# Reading a nanobody interface on a WG repeat-containing protein

The most distinctive residue of this site is a tryptophan on one of the target's strands, touched in the starting model by both the first and third loops of the binder. Around it lie other aromatic residues and several acidic ones, so the surface offers both greasy contacts and charge. The target is a WG repeat-containing protein from an unclassified Campylobacter, and the binder is a nanobody, which meets it with its three CDR loops.

Structures and binding effects alike are computed here, and experiments might tell a different story.

Target sequence: MGLIAFKENRKIGFKNEKGDIVISCKYDEIWDNNKESMIKVMANNKFGFVDKKNEFSIPCQYDDVGIFSCDMVSVCKNQKWGVIDKKGKKIVDFIYDFIEYFSEDLAPVCINDKWHYINKSGKEVIKHDFDFAGHFNNGIAEVKKDGKKYFIDKNGLVVNHV

Starting nanobody: QVQLQESGGGLVQAGGSLRLSCAASGTISSFHGVGWYRQAPGKERELVAGIGGRDRTNYADSVKGRFTISRDNAKNTVYLQMNSLKPEDTAVYYCAVSFSFYPTSESYYDYWGQGTQVTVSS

In silico complex, binder last:
Amino acid sequence: MGLIAFKENRKIGFKNEKGDIVISCKYDEIWDNNKESMIKVMANNKFGFVDKKNEFSIPCQYDDVGIFSCDMVSVCKNQKWGVIDKKGKKIVDFIYDFIEYFSEDLAPVCINDKWHYINKSGKEVIKHDFDFAGHFNNGIAEVKKDGKKYFIDKNGLVVNHV
Amino acid sequence: QVQLQESGGGLVQAGGSLRLSCAASGTISSFHGVGWYRQAPGKERELVAGIGGRDRTNYADSVKGRFTISRDNAKNTVYLQMNSLKPEDTAVYYCAVSFSFYPTSESYYDYWGQGTQVTVSS
């Protein structure tokens, strides 16, 4: 059971595979990457999402959005970023200057030019106030603090290879 | 899904200027980081300039003060203004986009253009 986009009067809506209209034509643009069930949608310069698989939508209300990763997406209102889940439930309030996408269940976040990490519950982890914090890959992330670049594990312990 | 096309390359005399453009099909509003890379024959591809969250920019030391990165979200276009060109700037120039606000390496860029040749004669 999937949703199929269709266009009427320069707006985009969604039908099921039987041709029944599930979401009336109201979107100005959509971005379907074909690999994920969540489709980014836009109406009146605000962003939301449509879940093709569950036939529901997250209303167009955000000034900007990230990508879904680890079943989470960062969303922006008034130049501040928060996090919602696939059902649109707010996990993190709009308090961060930036929220990077989740990688290995952690996301780098920025407030006042300092970086740290949050988990999928929105809890702050690895609270070192980095100058920069990278994404985790194979359990390791590159960070910068006090002008020095190094690597850390998911517990925040230094893992340097010389 | 996203297609990037560079233009504005070509042959130029040392000391001259070129402006590279990179047009995106689709929107770049989901891509928060944008970069220009270059690769000279026999060398590794290197970052030339990046623009990220809130239009913060960074430049390779070799081009700082001579090159300027910018973007026009209304036109889905990224620019690289290259002034005071030197023969060592000769390379294929690639634009790239990232879901990250501050991509720190090539692996953080999600889509790449096909490249445009810049040749600077002495």

Residues are numbered sequentially along each chain as shown. Each candidate is compared with the current lead, which at first is the starting nanobody.

## Around W81 and D97

Q: What happens when two CDR3 aromatics change together, with replacements F101Y and Y108G?

A: The predicted effect is strongly negative, and the lead stays as it is. In the lead, binder F101 packs against target W81, F98 and E100, while its backbone hydrogen-bonds to E100. Binder Y108 packs on target H135 and bonds to its backbone. With both replacements, the model finds no dependable placement. Glycine has no side chain to replace the tyrosine's contacts, which may contribute, but the pair cannot be separated.

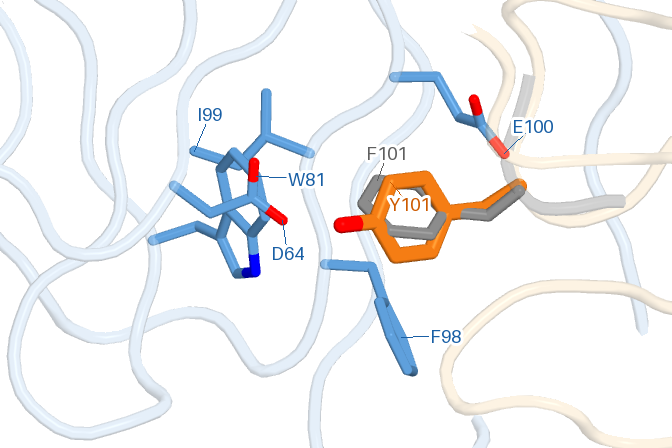
F101Y in close-up, with the old side chain gray, the new one orange and target residues D64, W81, F98, I99 and E100 blue. Here and below, any dashes link polar atoms that lie close in one sampled model; a bond that most other predictions lack is treated as absent in the text.

Q: Can nonpolar side chains serve in CDR1 and CDR2, with replacements H32I and R54L?

A: Strongly negative is the predicted effect, so neither replacement is kept. Binder H32 hydrogen-bonds to target D64 and packs on W81. Binder R54 forms a salt bridge with D97, bonds to the backbone of Q79 and packs on D97 and F98. The new complex has no reliable modelled arrangement. Isoleucine and leucine cannot make the polar contacts, a likely but unisolated reason.

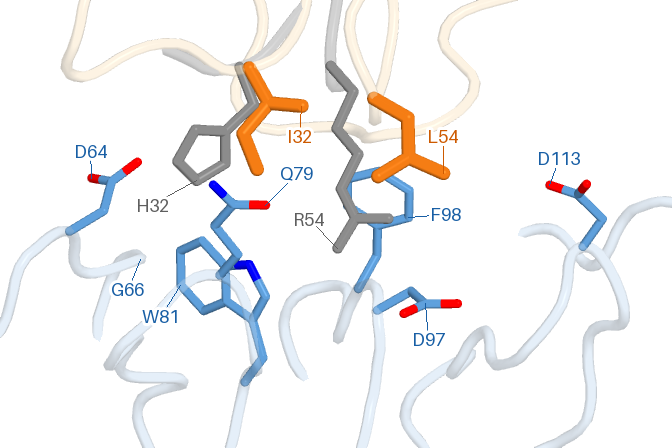
H32I and R54L laid onto the earlier design's pose, near target residues D64, G66, Q79, W81, D97, F98 and D113.

Q: How does a positive charge fare near the start of CDR3, with the single replacement F99R?

A: The lead survives, because the predicted effect is strongly negative. R99 still packs on target I67 and Y101, just as F99 does, but binder S29 loses its hydrogen bond to K40 and H32 loses its bond to D64. A charged side chain probably suits these largely nonpolar neighbors less well than phenylalanine.

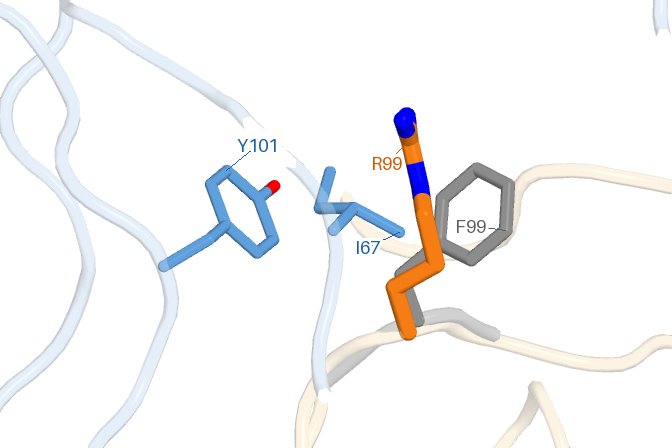
F99R in close-up beside target residues I67 and Y101.

Q: What if CDR2 gains an acid and loses its neighboring arginine, with replacements G53E and R54A?

A: Again the predicted effect is strongly negative, and the lead is unchanged. G53 has only a marginal contact with target F98, whereas R54 has its salt bridge to D97 and its bond to the Q79 backbone. No trustworthy pose emerges for the candidate. Alanine is too small and uncharged to stand in for arginine, which may matter, though G53E could also contribute.

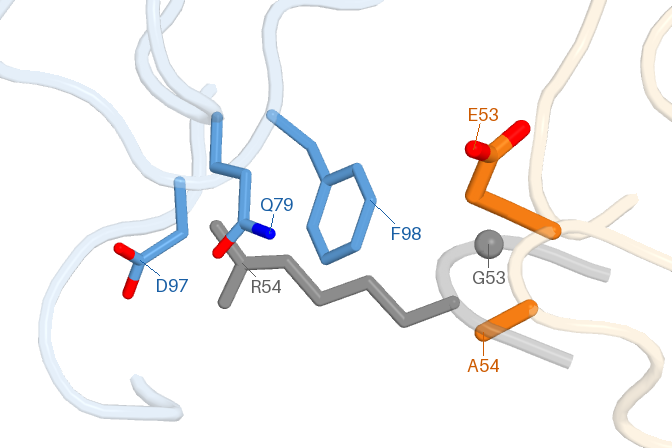
G53E and R54A in close-up, with target residues Q79, D97 and F98.

## Toward E100 and H135

Q: Can the binder keep a positive charge in CDR2 and add one in CDR3, with replacements R54K and S100R?

A: The predicted effect is negative, though less severely so, and the lead holds. R100 gains a salt bridge to target E100, packing on E100, F132 and H135, and hydrogen bonds to H135 and the A133 backbone. K54, however, keeps only packing on F98. Contacts also disappear between binder S30 and K40, Y102 and F132, and Y108 and H135. The new contacts at R100 evidently do not make up for the whole change, but which replacement costs more is unresolved.

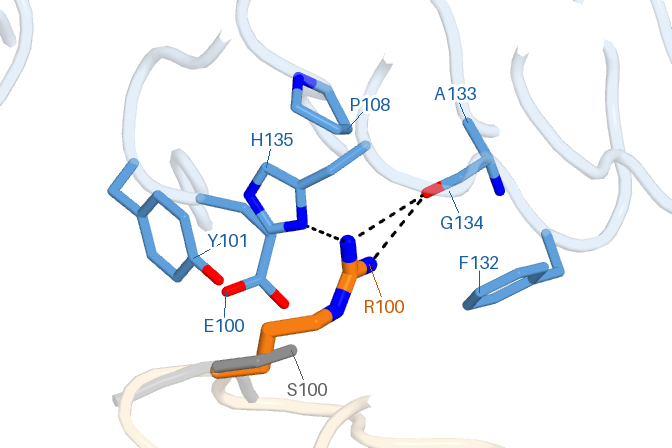
S100R in close-up among target residues E100, Y101, P108, F132, A133, G134 and H135.

Q: What do a larger CDR1 side chain and a charged CDR3 one do together, with replacements S29Y and F101R?

A: Nothing here is carried forward, since the predicted effect is strongly negative. S29 hydrogen-bonds to target K40 in the lead, and F101 packs on W81, F98 and E100. The model cannot place the altered binder with confidence. Arginine is a poor match for the aromatic part of F101's surroundings, a plausible reason that this pair cannot prove.

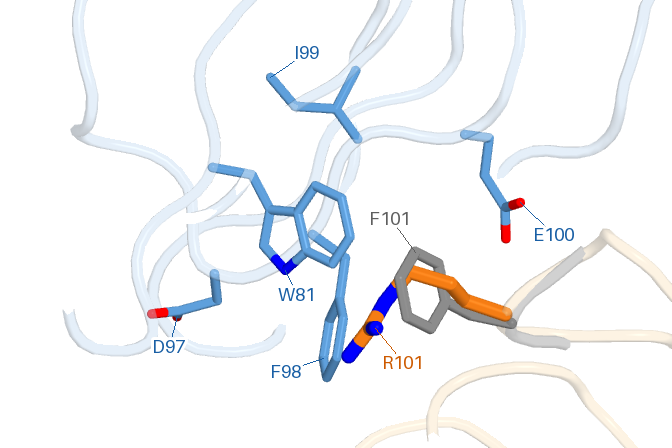
F101R laid onto the earlier design's pose, near target residues W81, D97, F98, I99 and E100.

Q: Does the far end of CDR3 need its aromatic ring, tested by the single replacement Y108E?

A: The predicted effect is neutral, and the lead keeps its tyrosine. Y108 packs on target H135 and bonds to its backbone, while E108 makes only a slight contact there. In this version of the interface, those tyrosine contacts seem to add little.

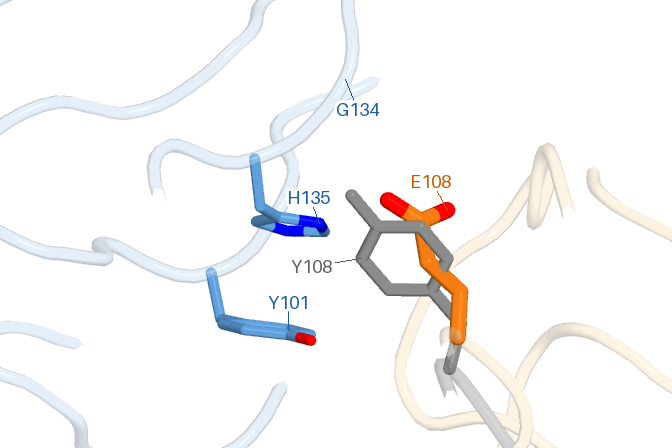
Y108E in close-up, with target residues Y101, G134 and H135.

## From D64 to the F132 strand

Q: Can CDR1 meet the target's acid with a charge of its own, using replacements T27N and H32K?

A: The predicted effect is positive, and both replacements enter the lead. K32 exchanges the histidine's bond to target D64 for a salt bridge and adds a bond to the V65 backbone. N27 packs on W31 as T27 did, while binder Y108 loses packing on H135. Opposite charges at K32 and D64 offer a likely reason, although T27N is not tested separately.

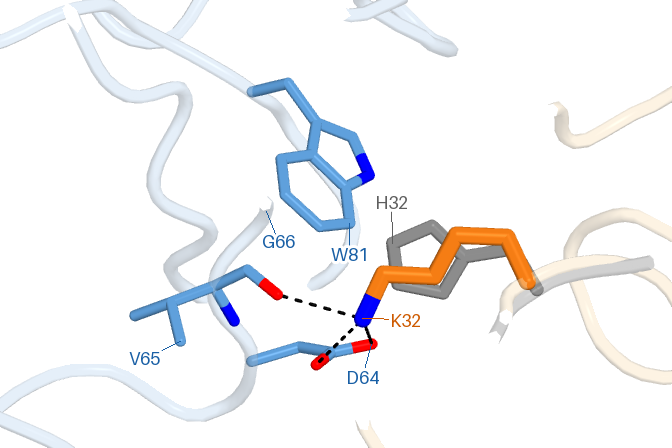
H32K in close-up, with target residues D64, V65, G66 and W81.

Q: What does a larger, nonpolar side chain do in CDR3, with the single replacement T104L?

A: It joins the lead: the predicted effect is positive. T104 packs only on target F132, whereas L104 packs on F132, A133, E142 and V143, and its backbone bonds to K149. Elsewhere, binder S105 gains a bond to E142, and Y108 recovers contacts with H135. Leucine's greater nonpolar surface probably suits this patch better than threonine's.

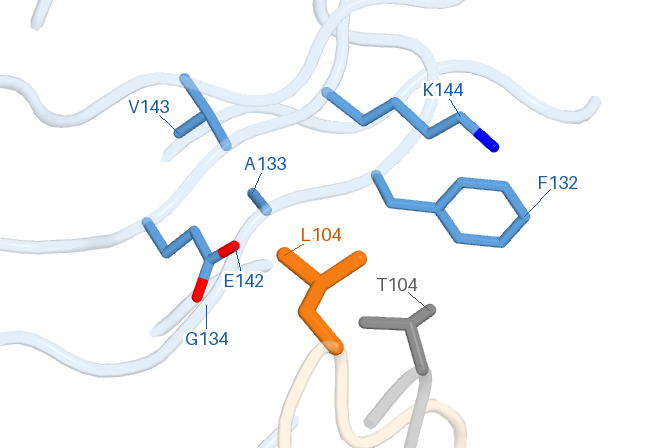
T104L in close-up among target residues F132, A133, G134, E142, V143 and K144.

Q: What if CDR2 reverses its charge and CDR3 sheds the new side chain, with replacements R54E and L104G?

A: Both are rejected on a strongly negative predicted effect. R54 had paired with target D97, and L104 had covered the patch from F132 to V143. The candidate yields no settled pose. Glutamate would bring a like charge toward D97, and glycine lacks leucine's side chain; either could be harmful, but their shares are unknown.

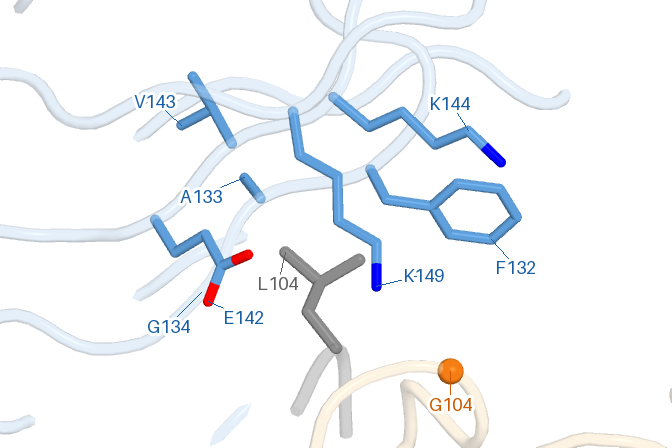
L104G laid onto the earlier design's pose, near target residues F132, A133, G134, E142, V143, K144 and K149.

## The aromatics F98, W115 and F132

Q: Can a flexible nonpolar chain replace a CDR3 aromatic, with replacements N27T and Y102M?

A: Here the predicted effect is negative, so N27 and Y102 remain. Y102 packs on target F98, W115 and F132, but M102 keeps only F132. T27 still packs on W31, like N27. Loss of aromatic contact is a reasonable suspect, with N27T still a possible contributor.

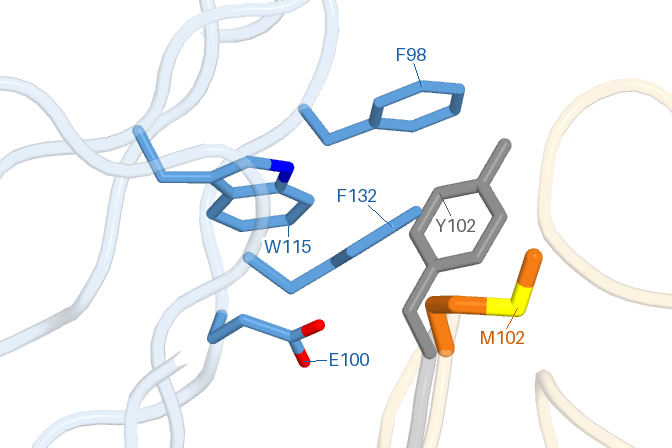
Y102M in close-up, with target residues F98, E100, W115 and F132.

Q: Is a bulkier aromatic welcome at the end of CDR3, with the single replacement Y108W?

A: No; the predicted effect is strongly negative, and the lead retains Y108. That tyrosine now packs on target G134, H135 and E142 and bonds to the backbones of H135 and E142. W108 packs only on H135, while binder S100 loses its bond to E100 and L104 its packing on A133. Tryptophan's larger size may disturb this arrangement.

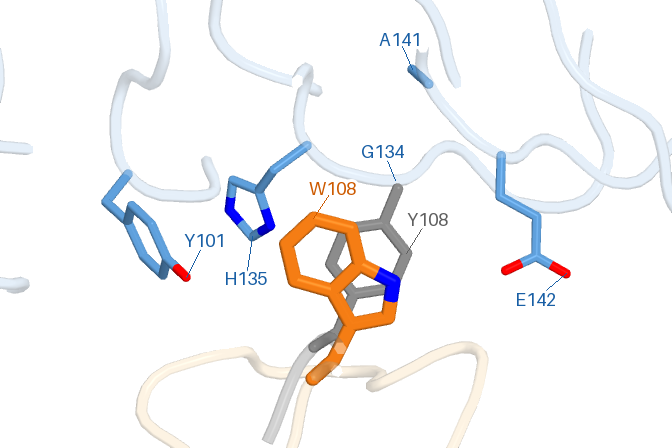
Y108W in close-up, with target residues Y101, G134, H135, A141 and E142.

Q: Can a smaller, more polar aromatic serve in the middle of CDR3, with the single replacement Y102H?

A: It makes a neutral predicted effect, and Y102 stays. H102 packs on target F132 and its backbone bonds to E100, but packing on F98 and W115 is gone. The contacts do not fully explain why this loss costs so little; histidine's aromatic character may help.

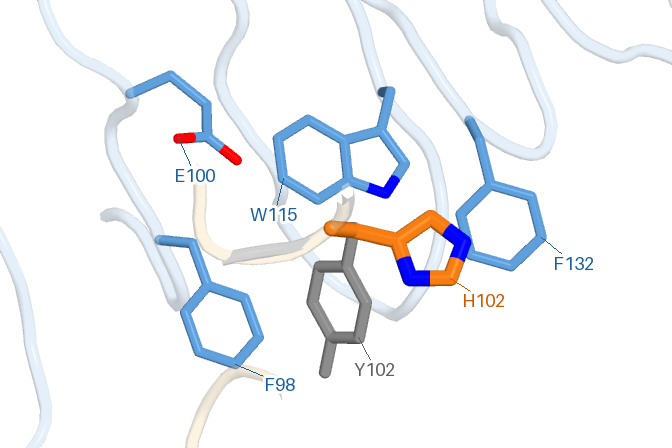
Y102H in close-up, with target residues F98, E100, W115 and F132.

Q: What follows from changing CDR1 and removing a CDR3 hydroxyl, with replacements I28P and Y102F?

A: Both are carried forward on a positive predicted effect. F102 keeps the packing on target F98, W115 and F132, and P28, like I28, has no steady target contact. Binder R56 gains packing on F98, S100 switches its bond from E100 to H135, and S30 loses its bond to K40. A purely nonpolar ring fits these aromatic neighbors, but the gain cannot be assigned to either replacement.

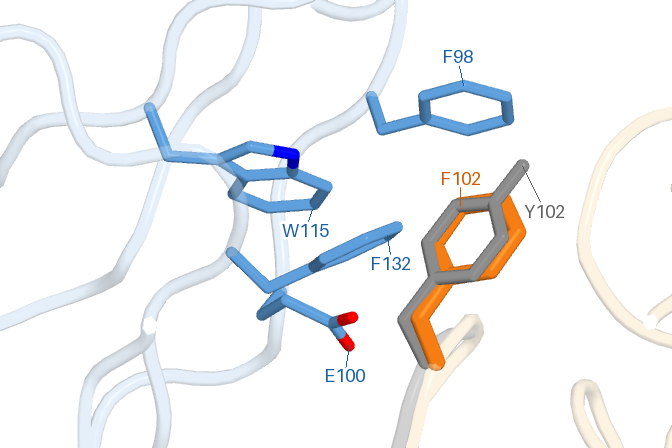
Y102F in close-up, with target residues F98, E100, W115 and F132.

## The acidic edge, F102 and W31

Q: How much do the CDR2 arginines matter together, with replacements R54K and R56P?

A: The lead keeps both arginines, as the predicted effect is negative. K54 packs on target F98 but loses the salt bridge to D97 and the bond to the Q79 backbone. P56 loses packing on F98 and the salt bridge to D113. Weaker charge pairing is the likely reason, without a verdict on either position alone.

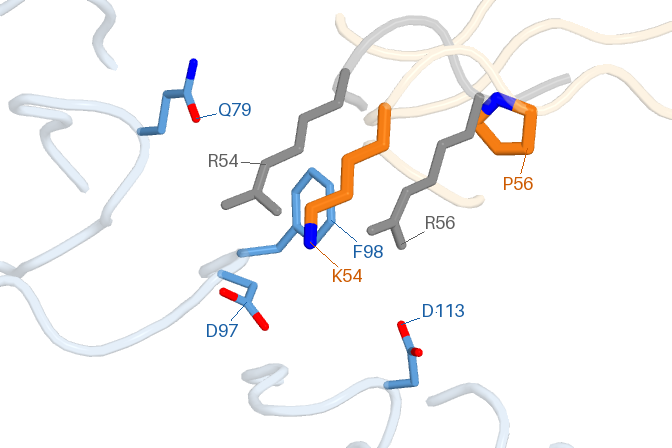
R54K and R56P in close-up, with target residues Q79, D97, F98 and D113.

Q: Is nonpolar character enough in the middle of CDR3, with the single replacement F102L?

A: Apparently not: the predicted effect is strongly negative, and F102 stays. L102 packs on target F132 but not F98 or W115, and L104 loses packing on A133 and V143. Binder S30 and S100 do gain bonds to K40 and E100. Leucine lacks an aromatic ring, which probably matters among these neighbors.

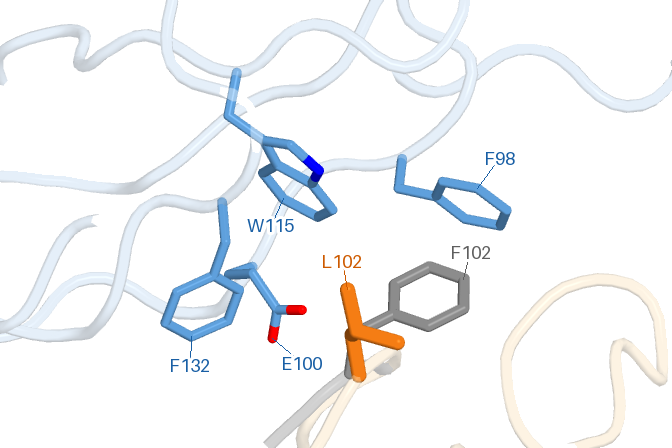
F102L in close-up, with target residues F98, E100, W115 and F132.

Q: Does CDR1 need its serine hydroxyl, tested by the single replacement S29A?

A: The predicted effect is neutral, leaving S29 in the lead. S29 has only a slight contact with target W31 by this stage. A29 packs on W31 and its backbone bonds to K40, yet these additions bring no clear predicted gain. The hydroxyl seems dispensable here.

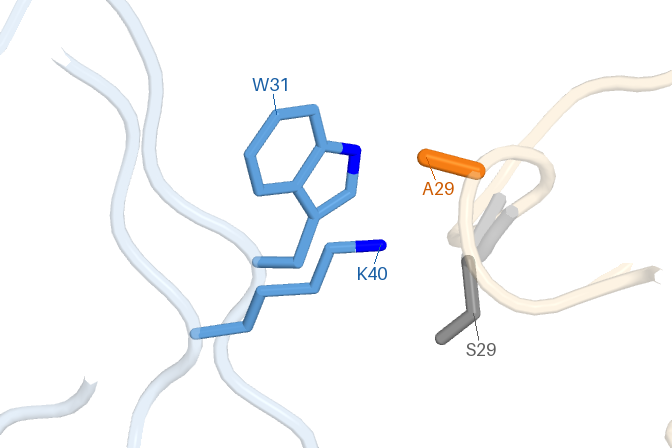
S29A in close-up, with the old binder laid onto the new pose near target residues W31 and K40.

## The whole interface

The overall best design carries T27N, I28P, H32K, Y102F and T104L. Its predicted effect relative to the starting nanobody is strongly positive.

Final nanobody: QVQLQESGGGLVQAGGSLRLSCAASGNPSSFKGVGWYRQAPGKERELVAGIGGRDRTNYADSVKGRFTISRDNAKNTVYLQMNSLKPEDTAVYYCAVSFSFFPLSESYYDYWGQGTQVTVSS

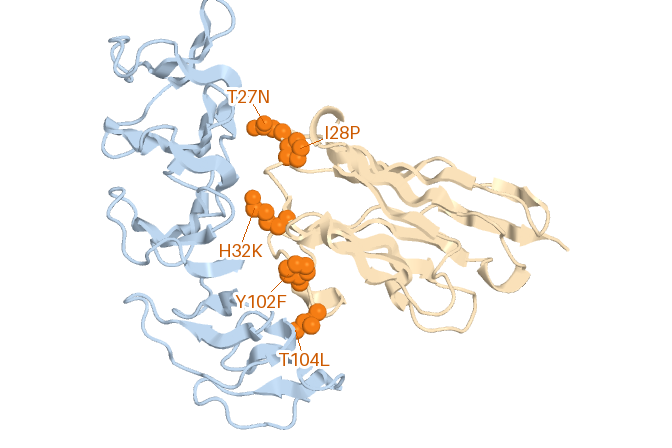
The whole final complex, with the target pale blue, the binder pale orange and the side chains that differ from the start shown as orange spheres.

## What this target wants from a binder

The predictions favor a nonpolar, largely aromatic CDR3 flanked by positive charge. At position 102, an aromatic ring is the best-supported choice: phenylalanine sits in the final design, histidine matches tyrosine, and leucine fails badly. Methionine also does poorly, though alongside another replacement. Position 104 favors leucine over threonine, for packing on target F132, A133, E142 and V143. Phenylalanine is favored over arginine at 99, and is worth keeping at 101, where both alternatives were tested only in pairs.

On the charged side, lysine at 32 is a promising partner for target D64, and arginines at 54 and 56 for D97 and D113. Every change at 54 is predicted to hurt, but always in company, so its own share remains uncertain; the same caution applies to 56.

Position 108 depends on its surroundings. Glutamate is tolerated before leucine arrives at 104, while tryptophan is strongly disfavored afterward, so tyrosine is the safer choice. Position 29 tolerates alanine. The model's advice is to avoid giving up the ring at 102, placing arginine at 99, or assuming that more contacts, such as those of arginine at 100, must mean better binding.